The target was a phage tail terminator family protein from Clostridium: MVKVENIIKTIMKQLNTLYPTYKIYIGNLEEKASYPCFLLYLGLETNKVTDTELIKKTLMVDIVYFNSNLEKDVNNYIAKIKVRDNMEENLLNKTYITVDEDNVKMDYSTTNADDLLNITLKLTYFNNIIKENLDYELIQELLLNTKIN

We started from this 92-residue minibinder: SSPEEILLLLVKAAVRKFKDENAKSFSFQIGNFKLEVKKYIKGGETYYDVLFTAEKDGKTYELVAVIKADNFTKLLSSLANNAEIFLSEVEQ

Computed backbone of the complex, before any changes:
Amino acid sequence: MVKVENIIKTIMKQLNTLYPTYKIYIGNLEEKASYPCFLLYLGLETNKVTDTELIKKTLMVDIVYFNSNLEKDVNNYIAKIKVRDNMEENLLNKTYITVDEDNVKMDYSTTNADDLLNITLKLTYFNNIIKENLDYELIQELLLNTKIN
Amino acid sequence: SSPEEILLLLVKAAVRKFKDENAKSFSFQIGNFKLEVKKYIKGGETYYDVLFTAEKDGKTYELVAVIKADNFTKLLSSLANNAEIFLSEVEQ
Repeated sequence: MVKVENIIKTIMKQLNTLYPTYKIYIGNLEEKASYPCFLLYLGLETNKVTDTELIKKTLMVDIVYFNSNLEKDVNNYIAKIKVRDNMEENLLNKTYITVDEDNVKMDYSTTNADDLLNITLKLTYFNNIIKENLDYELIQELLLNTKIN
Repeated sequence: SSPEEILLLLVKAAVRKFKDENAKSFSFQIGNFKLEVKKYIKGGETYYDVLFTAEKDGKTYELVAVIKADNFTKLLSSLANNAEIFLSEVEQ
């Protein structure tokens, strides 16, 4: 079963490998954030029951890059492009990410605004539905047959 | 049925084969999709070698995976996850 906590930890480890000196923040920036840095936070989550055994999950994870407190200029914009290209080459060029030995389908989109580079991951995977209902359903069928007969 | 529904049917059939029949392998095809799975023990752990195959537009697609699973609940979700990845590669 893929856990959201372990998805976040996996993304953090991969970012730390690529940028070992950058601070990674979860959920919100701190008042005295260190730059450059990443901010990770959860976006939209959807859940679709596909049958009695599986639920299909789609989870958006935003990776926001902040290159500095410095002002908007050409060098700042180029630095964001360089990070985007490096992320694409080393993290995003796969169709999946491995979370605790489970492969999770990964798609991405990017937005490059004046102050921010935002990479949105779309993760699609299946988790299990708890099986206790199967034994309950068998008991209900036996009770119905007993009453009818 | 959609390509995803077909792949999930193959995945569930495989899990039932290993669970209900204590099988060592599974091979089955539905439409243009095929799933092959072989169970083995290595170092006291249970592993499954997985091959998804599809034909589309005159091209053959394959995805190879190795799943470590000590229960059938884990096998089911891990097979379904690899099926989703495979489908995205076929449809790209």

The site lay mostly on the target's strands, where Leu54, Tyr96 and Phe126 offered hydrophobic surface among charged residues such as Asp51, Lys56, Asp102 and Lys105. The binder's second helix made most of the contacts, helped by its first. Every structure and binding effect here was predicted by computer, and none was measured. Mutations are always the binder's, and their contact partners the target's.

## Step 1: positions 63 and 76

We began with p.Leu63Phe and p.Leu76Tyr. Leu63, on a strand, had no steady contact, while Leu76, on the second helix, lay against the target's Glu53 and Leu54. Against the starting design, the pair was predicted to make a better binder, and it became the baseline.

Phe63 reached Tyr96. Tyr76 kept leucine's contacts and added packing and a hydrogen bond with Asp51. A ring tipped with a hydroxyl plausibly suited this partly oily, partly acidic patch, though either mutation could have helped.

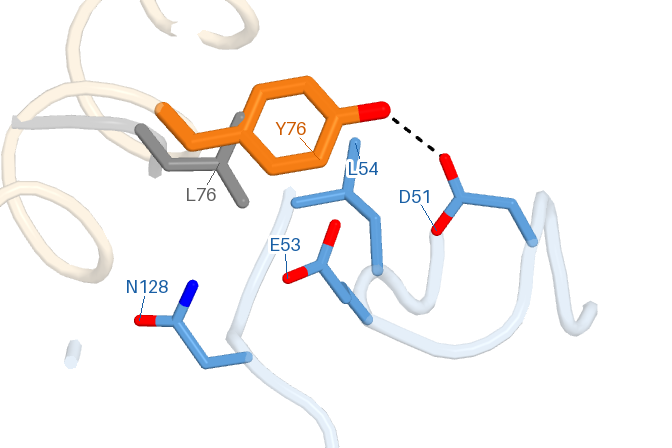
Here is p.Leu76Tyr by the target's Asp51, Glu53 and Leu54, with the old side chain gray, the new orange and target residues blue. These views use one predicted model apiece and draw its polar contacts as dashes; the text goes by what most predictions agree on, which may be fewer bonds.

## Step 2: positions 12, 80 and 88

Next came p.Lys12Ser, p.Ala80Val and p.Ser88Thr. Lys12, on the first helix, formed a salt bridge with Asp51; on the second, Ala80 rested on Phe126 and Ser88 on Lys105. The modeled combination appeared to impair binding severely.

Val80 added Leu54 and Thr88 hydrogen-bonded to Lys105, but Ser12 lost the bridge, and the binder's Glu4 and Leu8 let go of Lys56 and Phe126. Loosening the first helix probably outweighed the gains.

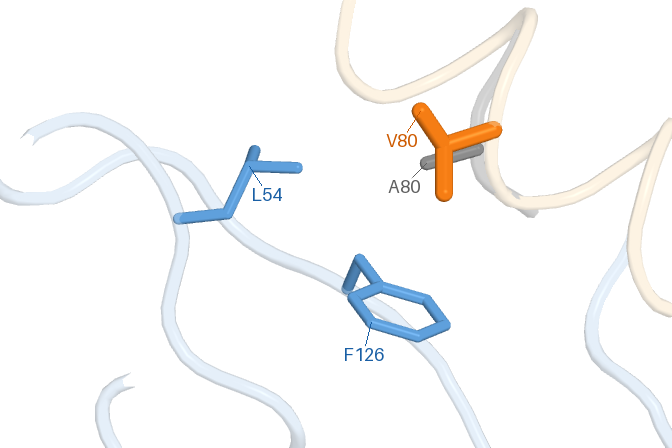
This shows p.Ala80Val beside the target's Leu54 and Phe126.

## Step 3: positions 37, 65 and 73

This step combined p.Val37Ile, p.Ala65Met and p.Thr73Pro. In the strands, Val37 had no steady partner and Ala65 grazed Asn103. Thr73, on the second helix, packed against Asn128 and made a backbone hydrogen bond to it. Relative to the baseline, the predicted interaction became stronger, so all three were carried forward.

Pro73 kept only the hydrogen bond, and neither Ile37 nor Met65 held the target. The contacts did not explain the gain; a steadier binder fold was one possibility.

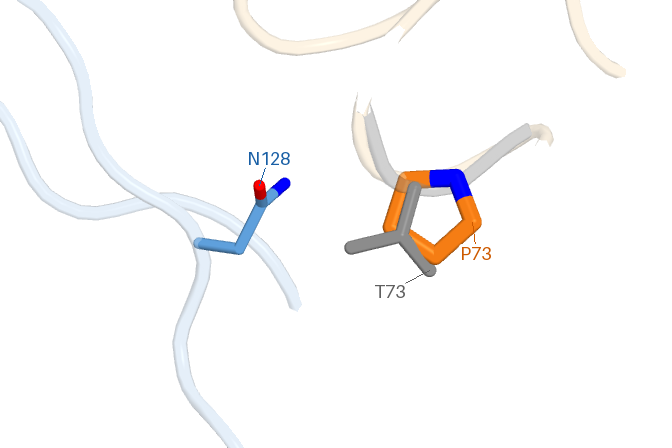
This shows p.Thr73Pro beside the target's Asn128.

## Step 4: positions 8, 74 and 78

Then came p.Leu8Tyr, p.Lys74His and p.Ser78Asn. Leu8 leaned on the target's Phe126, Lys74 paired with Asp102, and Ser78 by now only brushed that aspartate. Put simply, this binder was expected to stick far less tightly.

Tyr8 still met Phe126, and His74 and Asn78 both hydrogen-bonded to Asp102. Trading a charge pair for largely neutral partners may have been costly.

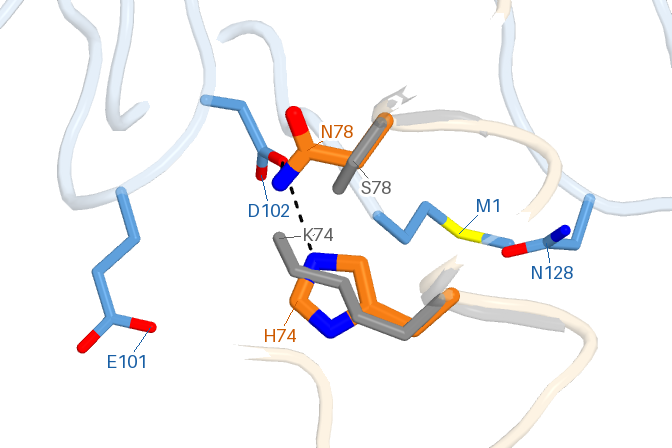
Here are p.Lys74His and p.Ser78Asn near the target's Asp102.

## Step 5: positions 74, 80 and 81

We tried p.Lys74Arg, p.Ala80Val and p.Asn81Ala. Lys74 bridged to Asp102 and Ala80 touched Phe126, while Asn81 packed against Tyr125 and hydrogen-bonded to Phe126's backbone. Against the baseline, these were predicted to leave a much poorer binder.

Arg74 kept its bridge and Val80 reached Leu54, but Ala81 could not replace asparagine's hydrogen bond. The first helix also lost all three contacts, echoing the earlier Val80 design and hinting that position 80 had little room.

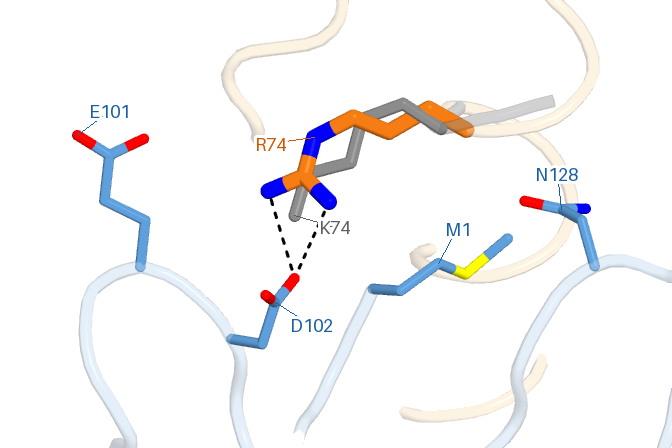
This shows p.Lys74Arg near the target's Glu101 and Asp102.

## Step 6: positions 38 and 39

The mutations p.Lys38Asn and p.Lys39Arg replaced two strand lysines with no steady target contact. In the model, they appeared to leave binding about the same, and the baseline stayed.

Neither newcomer engaged the target, which presumably explained the indifference.

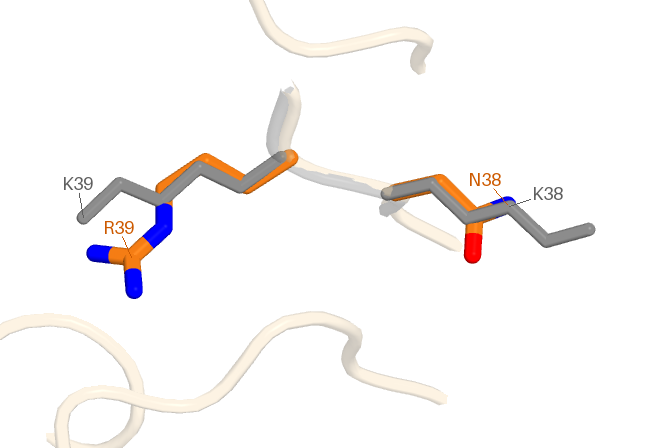
Here are p.Lys38Asn and p.Lys39Arg, with no target residue near enough to draw.

## Step 7: positions 73 and 77

Next were p.Pro73Leu and p.Ser77Gln. Both original residues hydrogen-bonded to the target's Asn128, proline through its backbone. Relative to the baseline, the computed interaction became weaker.

Leu73 kept its bond and added Glu53. Gln77 packed against Asn127 and Asn128, but bonded to Met1's backbone instead. Serine's short link, or proline's rigidity, may have mattered more than extra contact.

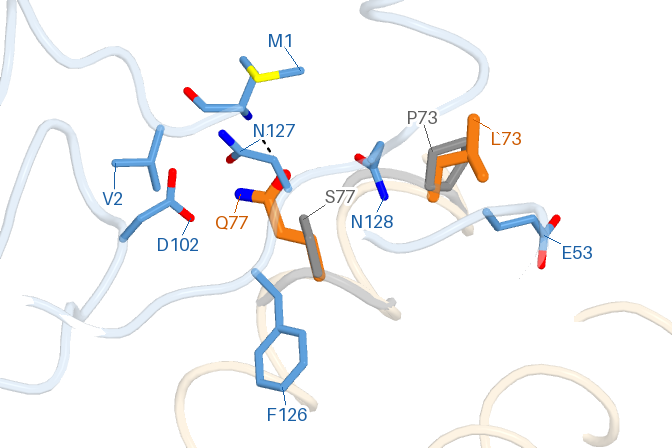
This shows p.Pro73Leu and p.Ser77Gln around the target's Met1, Glu53 and Asn128.

## Step 8: positions 8 and 85

We turned to p.Leu8Asp and p.Ile85His. Leu8 touched the target's Phe126, and Ile85, on the second helix, nestled among Tyr96, Asn103 and Lys105. Simply put, the binder was predicted to hold far less tightly.

Its placement was too uncertain to read contacts from. Making two hydrophobic contact residues polar was the likely problem.

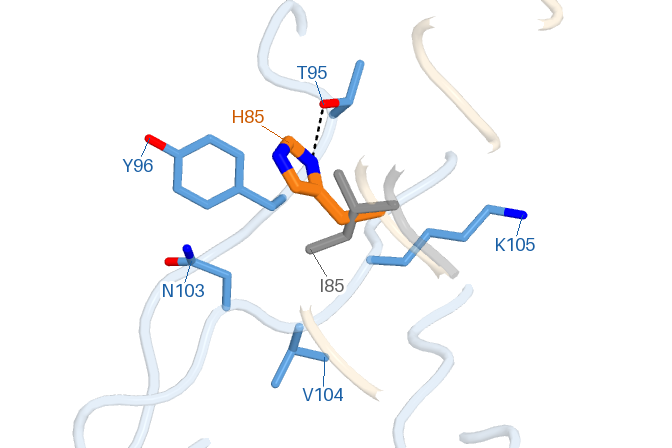
This shows p.Ile85His by the target's Tyr96, Asn103 and Lys105.

## Step 9: positions 76 and 78

Here we had p.Tyr76Lys and p.Ser78Ala. Tyr76 spanned the target's Asp51, Glu53 and Leu54, whereas Ser78 scarcely reached Asp102. Against the baseline, the prediction was a far poorer binder.

Lys76 formed a salt bridge with Glu53 and kept Leu54 but lost Asp51; Ala78 had no steady partner. Opposite charge seemed a poor substitute for tyrosine's broad coverage.

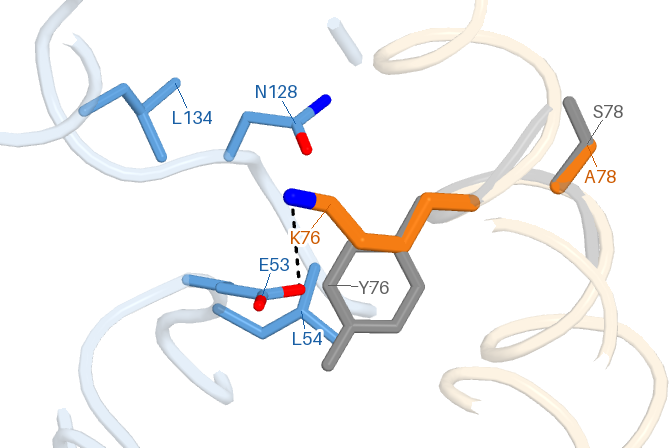
With the old binder overlaid on the new pose, this shows p.Tyr76Lys and p.Ser78Ala with the target's Glu53, Leu54 and Asn128.

## Step 10: positions 8 and 68

Then came p.Leu8Phe and p.Lys68Arg. Leu8 rested on Phe126, and Lys68, on a strand, skimmed Glu101. As modeled, the pair appeared to leave binding essentially unaffected, and was not kept.

Phe8 retained Phe126, and Arg68 bridged to Glu101, while the binder's Lys12 lost Asp51. Gains and losses may have canceled.

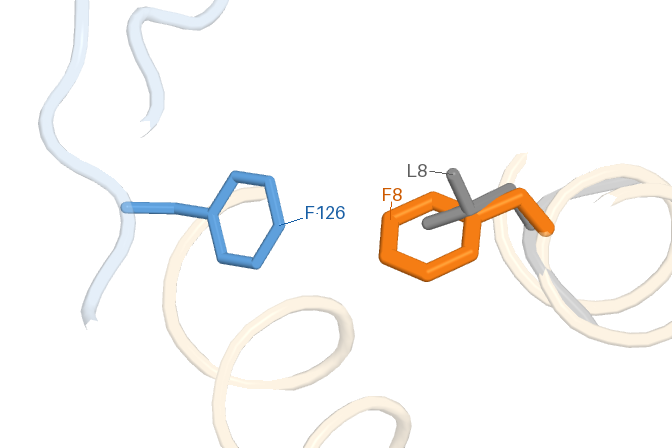
This overlay shows p.Leu8Phe beside the target's Phe126.

## Step 11: positions 4 and 12

The mutations p.Glu4Ser and p.Lys12Arg altered the first helix's salt bridges, to the target's Lys56 and Asp51 respectively. Compared with the baseline, they made the predicted interaction weaker.

Arg12 preserved its bridge, but Ser4 had no steady partner, and the binder's Leu8 left Phe126. Glu4's charge may have helped seat this helix.

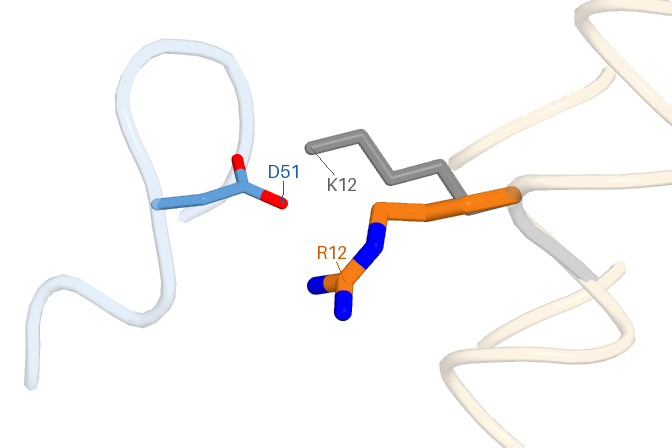
This overlay shows p.Lys12Arg beside the target's Asp51.

## Step 12: positions 81 and 84

Next came p.Asn81Tyr and p.Glu84Phe, on the second helix. Asn81 held Tyr125 and Phe126's backbone. Glu84 bridged to both Lys56 and Lys105 and packed against Thr124 and Phe126. In short, this binder was expected to stick much less tightly.

The pose shifted. Tyr81 moved onto Asn103, Val104 and Lys105, Phe84 offered only packing, and the binder's Ser77 and Asn82 lost their hydrogen bonds. The rings apparently could not replace the polar anchors.

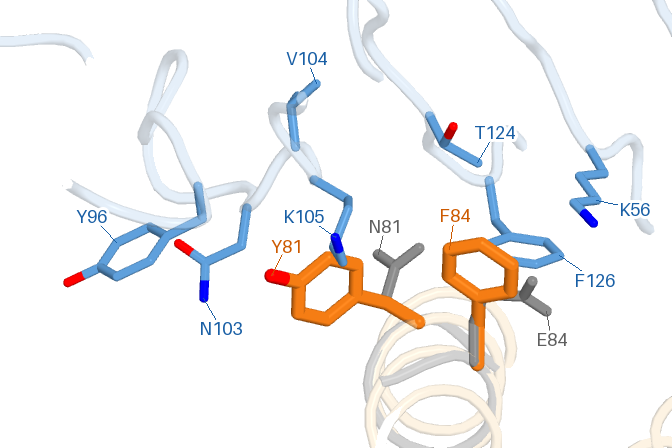
This overlay shows p.Asn81Tyr and p.Glu84Phe among the target's Lys56, Asn103, Lys105 and Phe126.

## Step 13: positions 12 and 76

We paired p.Lys12Arg with p.Tyr76His. Both original residues engaged the target's Asp51, and Tyr76 also covered Glu53 and Leu54. Against the baseline, this was predicted to give a poorer binder.

Arg12 kept its bridge and added Ile139. His76 stayed on Leu54 and hydrogen-bonded to Glu53, but missed Asp51, perhaps being too short. The binder's Ser77 also lost its bond to Asn128, and Glu84 its bridge to Lys105.

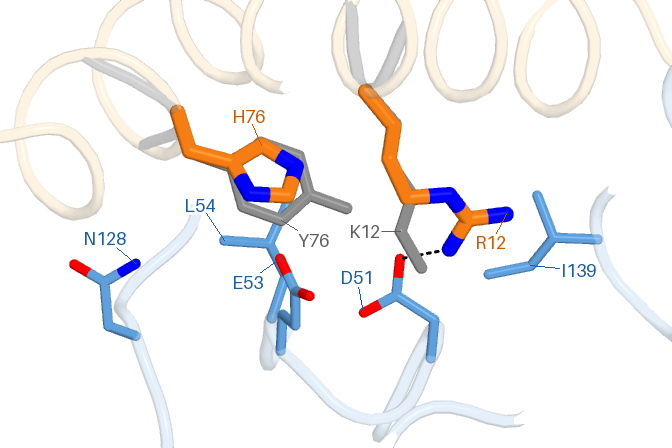
This overlay shows p.Lys12Arg and p.Tyr76His near the target's Asp51, Glu53 and Ile139.

## Step 14: positions 76 and 77

Here the mutations were p.Tyr76Lys and p.Ser77Tyr, replacing the tyrosine over Asp51, Glu53 and Leu54 and the serine bonded to Asn128. In the model, they appeared to impair binding greatly.

Lys76 bonded to Glu53 and Thr52's backbone, and Tyr77 to Asp102 and Met1's backbone. Yet neither Lys76 nor Lys12 held Asp51, and the serine's link was gone. Those particular partners probably counted for more than the new ones.

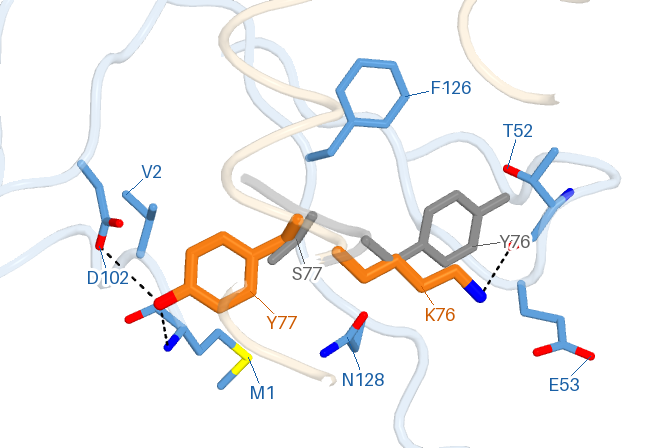
This shows p.Tyr76Lys and p.Ser77Tyr near the target's Met1, Glu53 and Asp102.

## Step 15: positions 80 and 84

We tried p.Ala80Leu with p.Glu84Phe. Both original residues touched the target's Phe126, and Glu84 also paired with Lys56 and Lys105. Relative to the baseline, the computed interaction became far weaker.

Leu80 added Leu54, but Phe84 surrendered both salt bridges, and the binder's Leu8 again left Phe126. Crowding and lost charge could both have contributed.

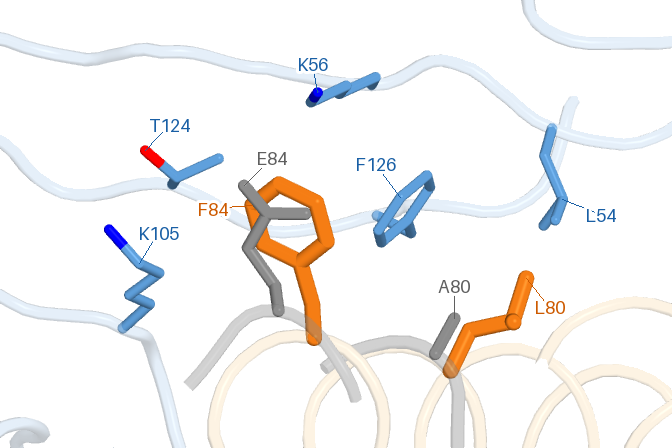
This shows p.Ala80Leu and p.Glu84Phe by the target's Leu54, Lys56, Lys105 and Phe126.

## What the target wanted

The best design came from step 3 and carried p.Val37Ile, p.Leu63Phe, p.Ala65Met, p.Thr73Pro and p.Leu76Tyr. It was predicted to bind far better than the start, with a confidently modeled interface, although Phe63's contact with Tyr96 did not persist.

Its sequence was: SSPEEILLLLVKAAVRKFKDENAKSFSFQIGNFKLEIKKYIKGGETYYDVLFTAEKDGKTYEFVMVIKADNFPKLYSSLANNAEIFLSEVEQ

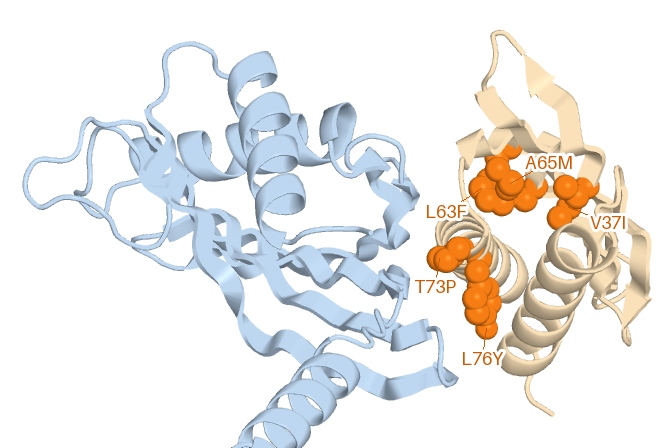
The final complex has the target in pale blue, the binder in pale orange and the mutated side chains as orange spheres.

Because mutations came in groups, the lessons for single positions remained inferences. The predictions favored a second helix with proline at 73, tyrosine at 76 reaching the target's Asp51, serine at 77 for Asn128, and asparagine at 81 for Phe126's backbone. They favored matched charges: the binder's Glu84 between Lys56 and Lys105, Glu4 at Lys56, Lys12 at Asp51 and Lys74 at Asp102. Hydrophobic side chains suited binder positions 8 and 85, against Phe126 and Tyr96, with a small alanine at 80.

What they discouraged was enlarging positions 77 or 80, making the hydrophobic contacts polar, or trading established salt bridges and hydrogen bonds for extra bulk.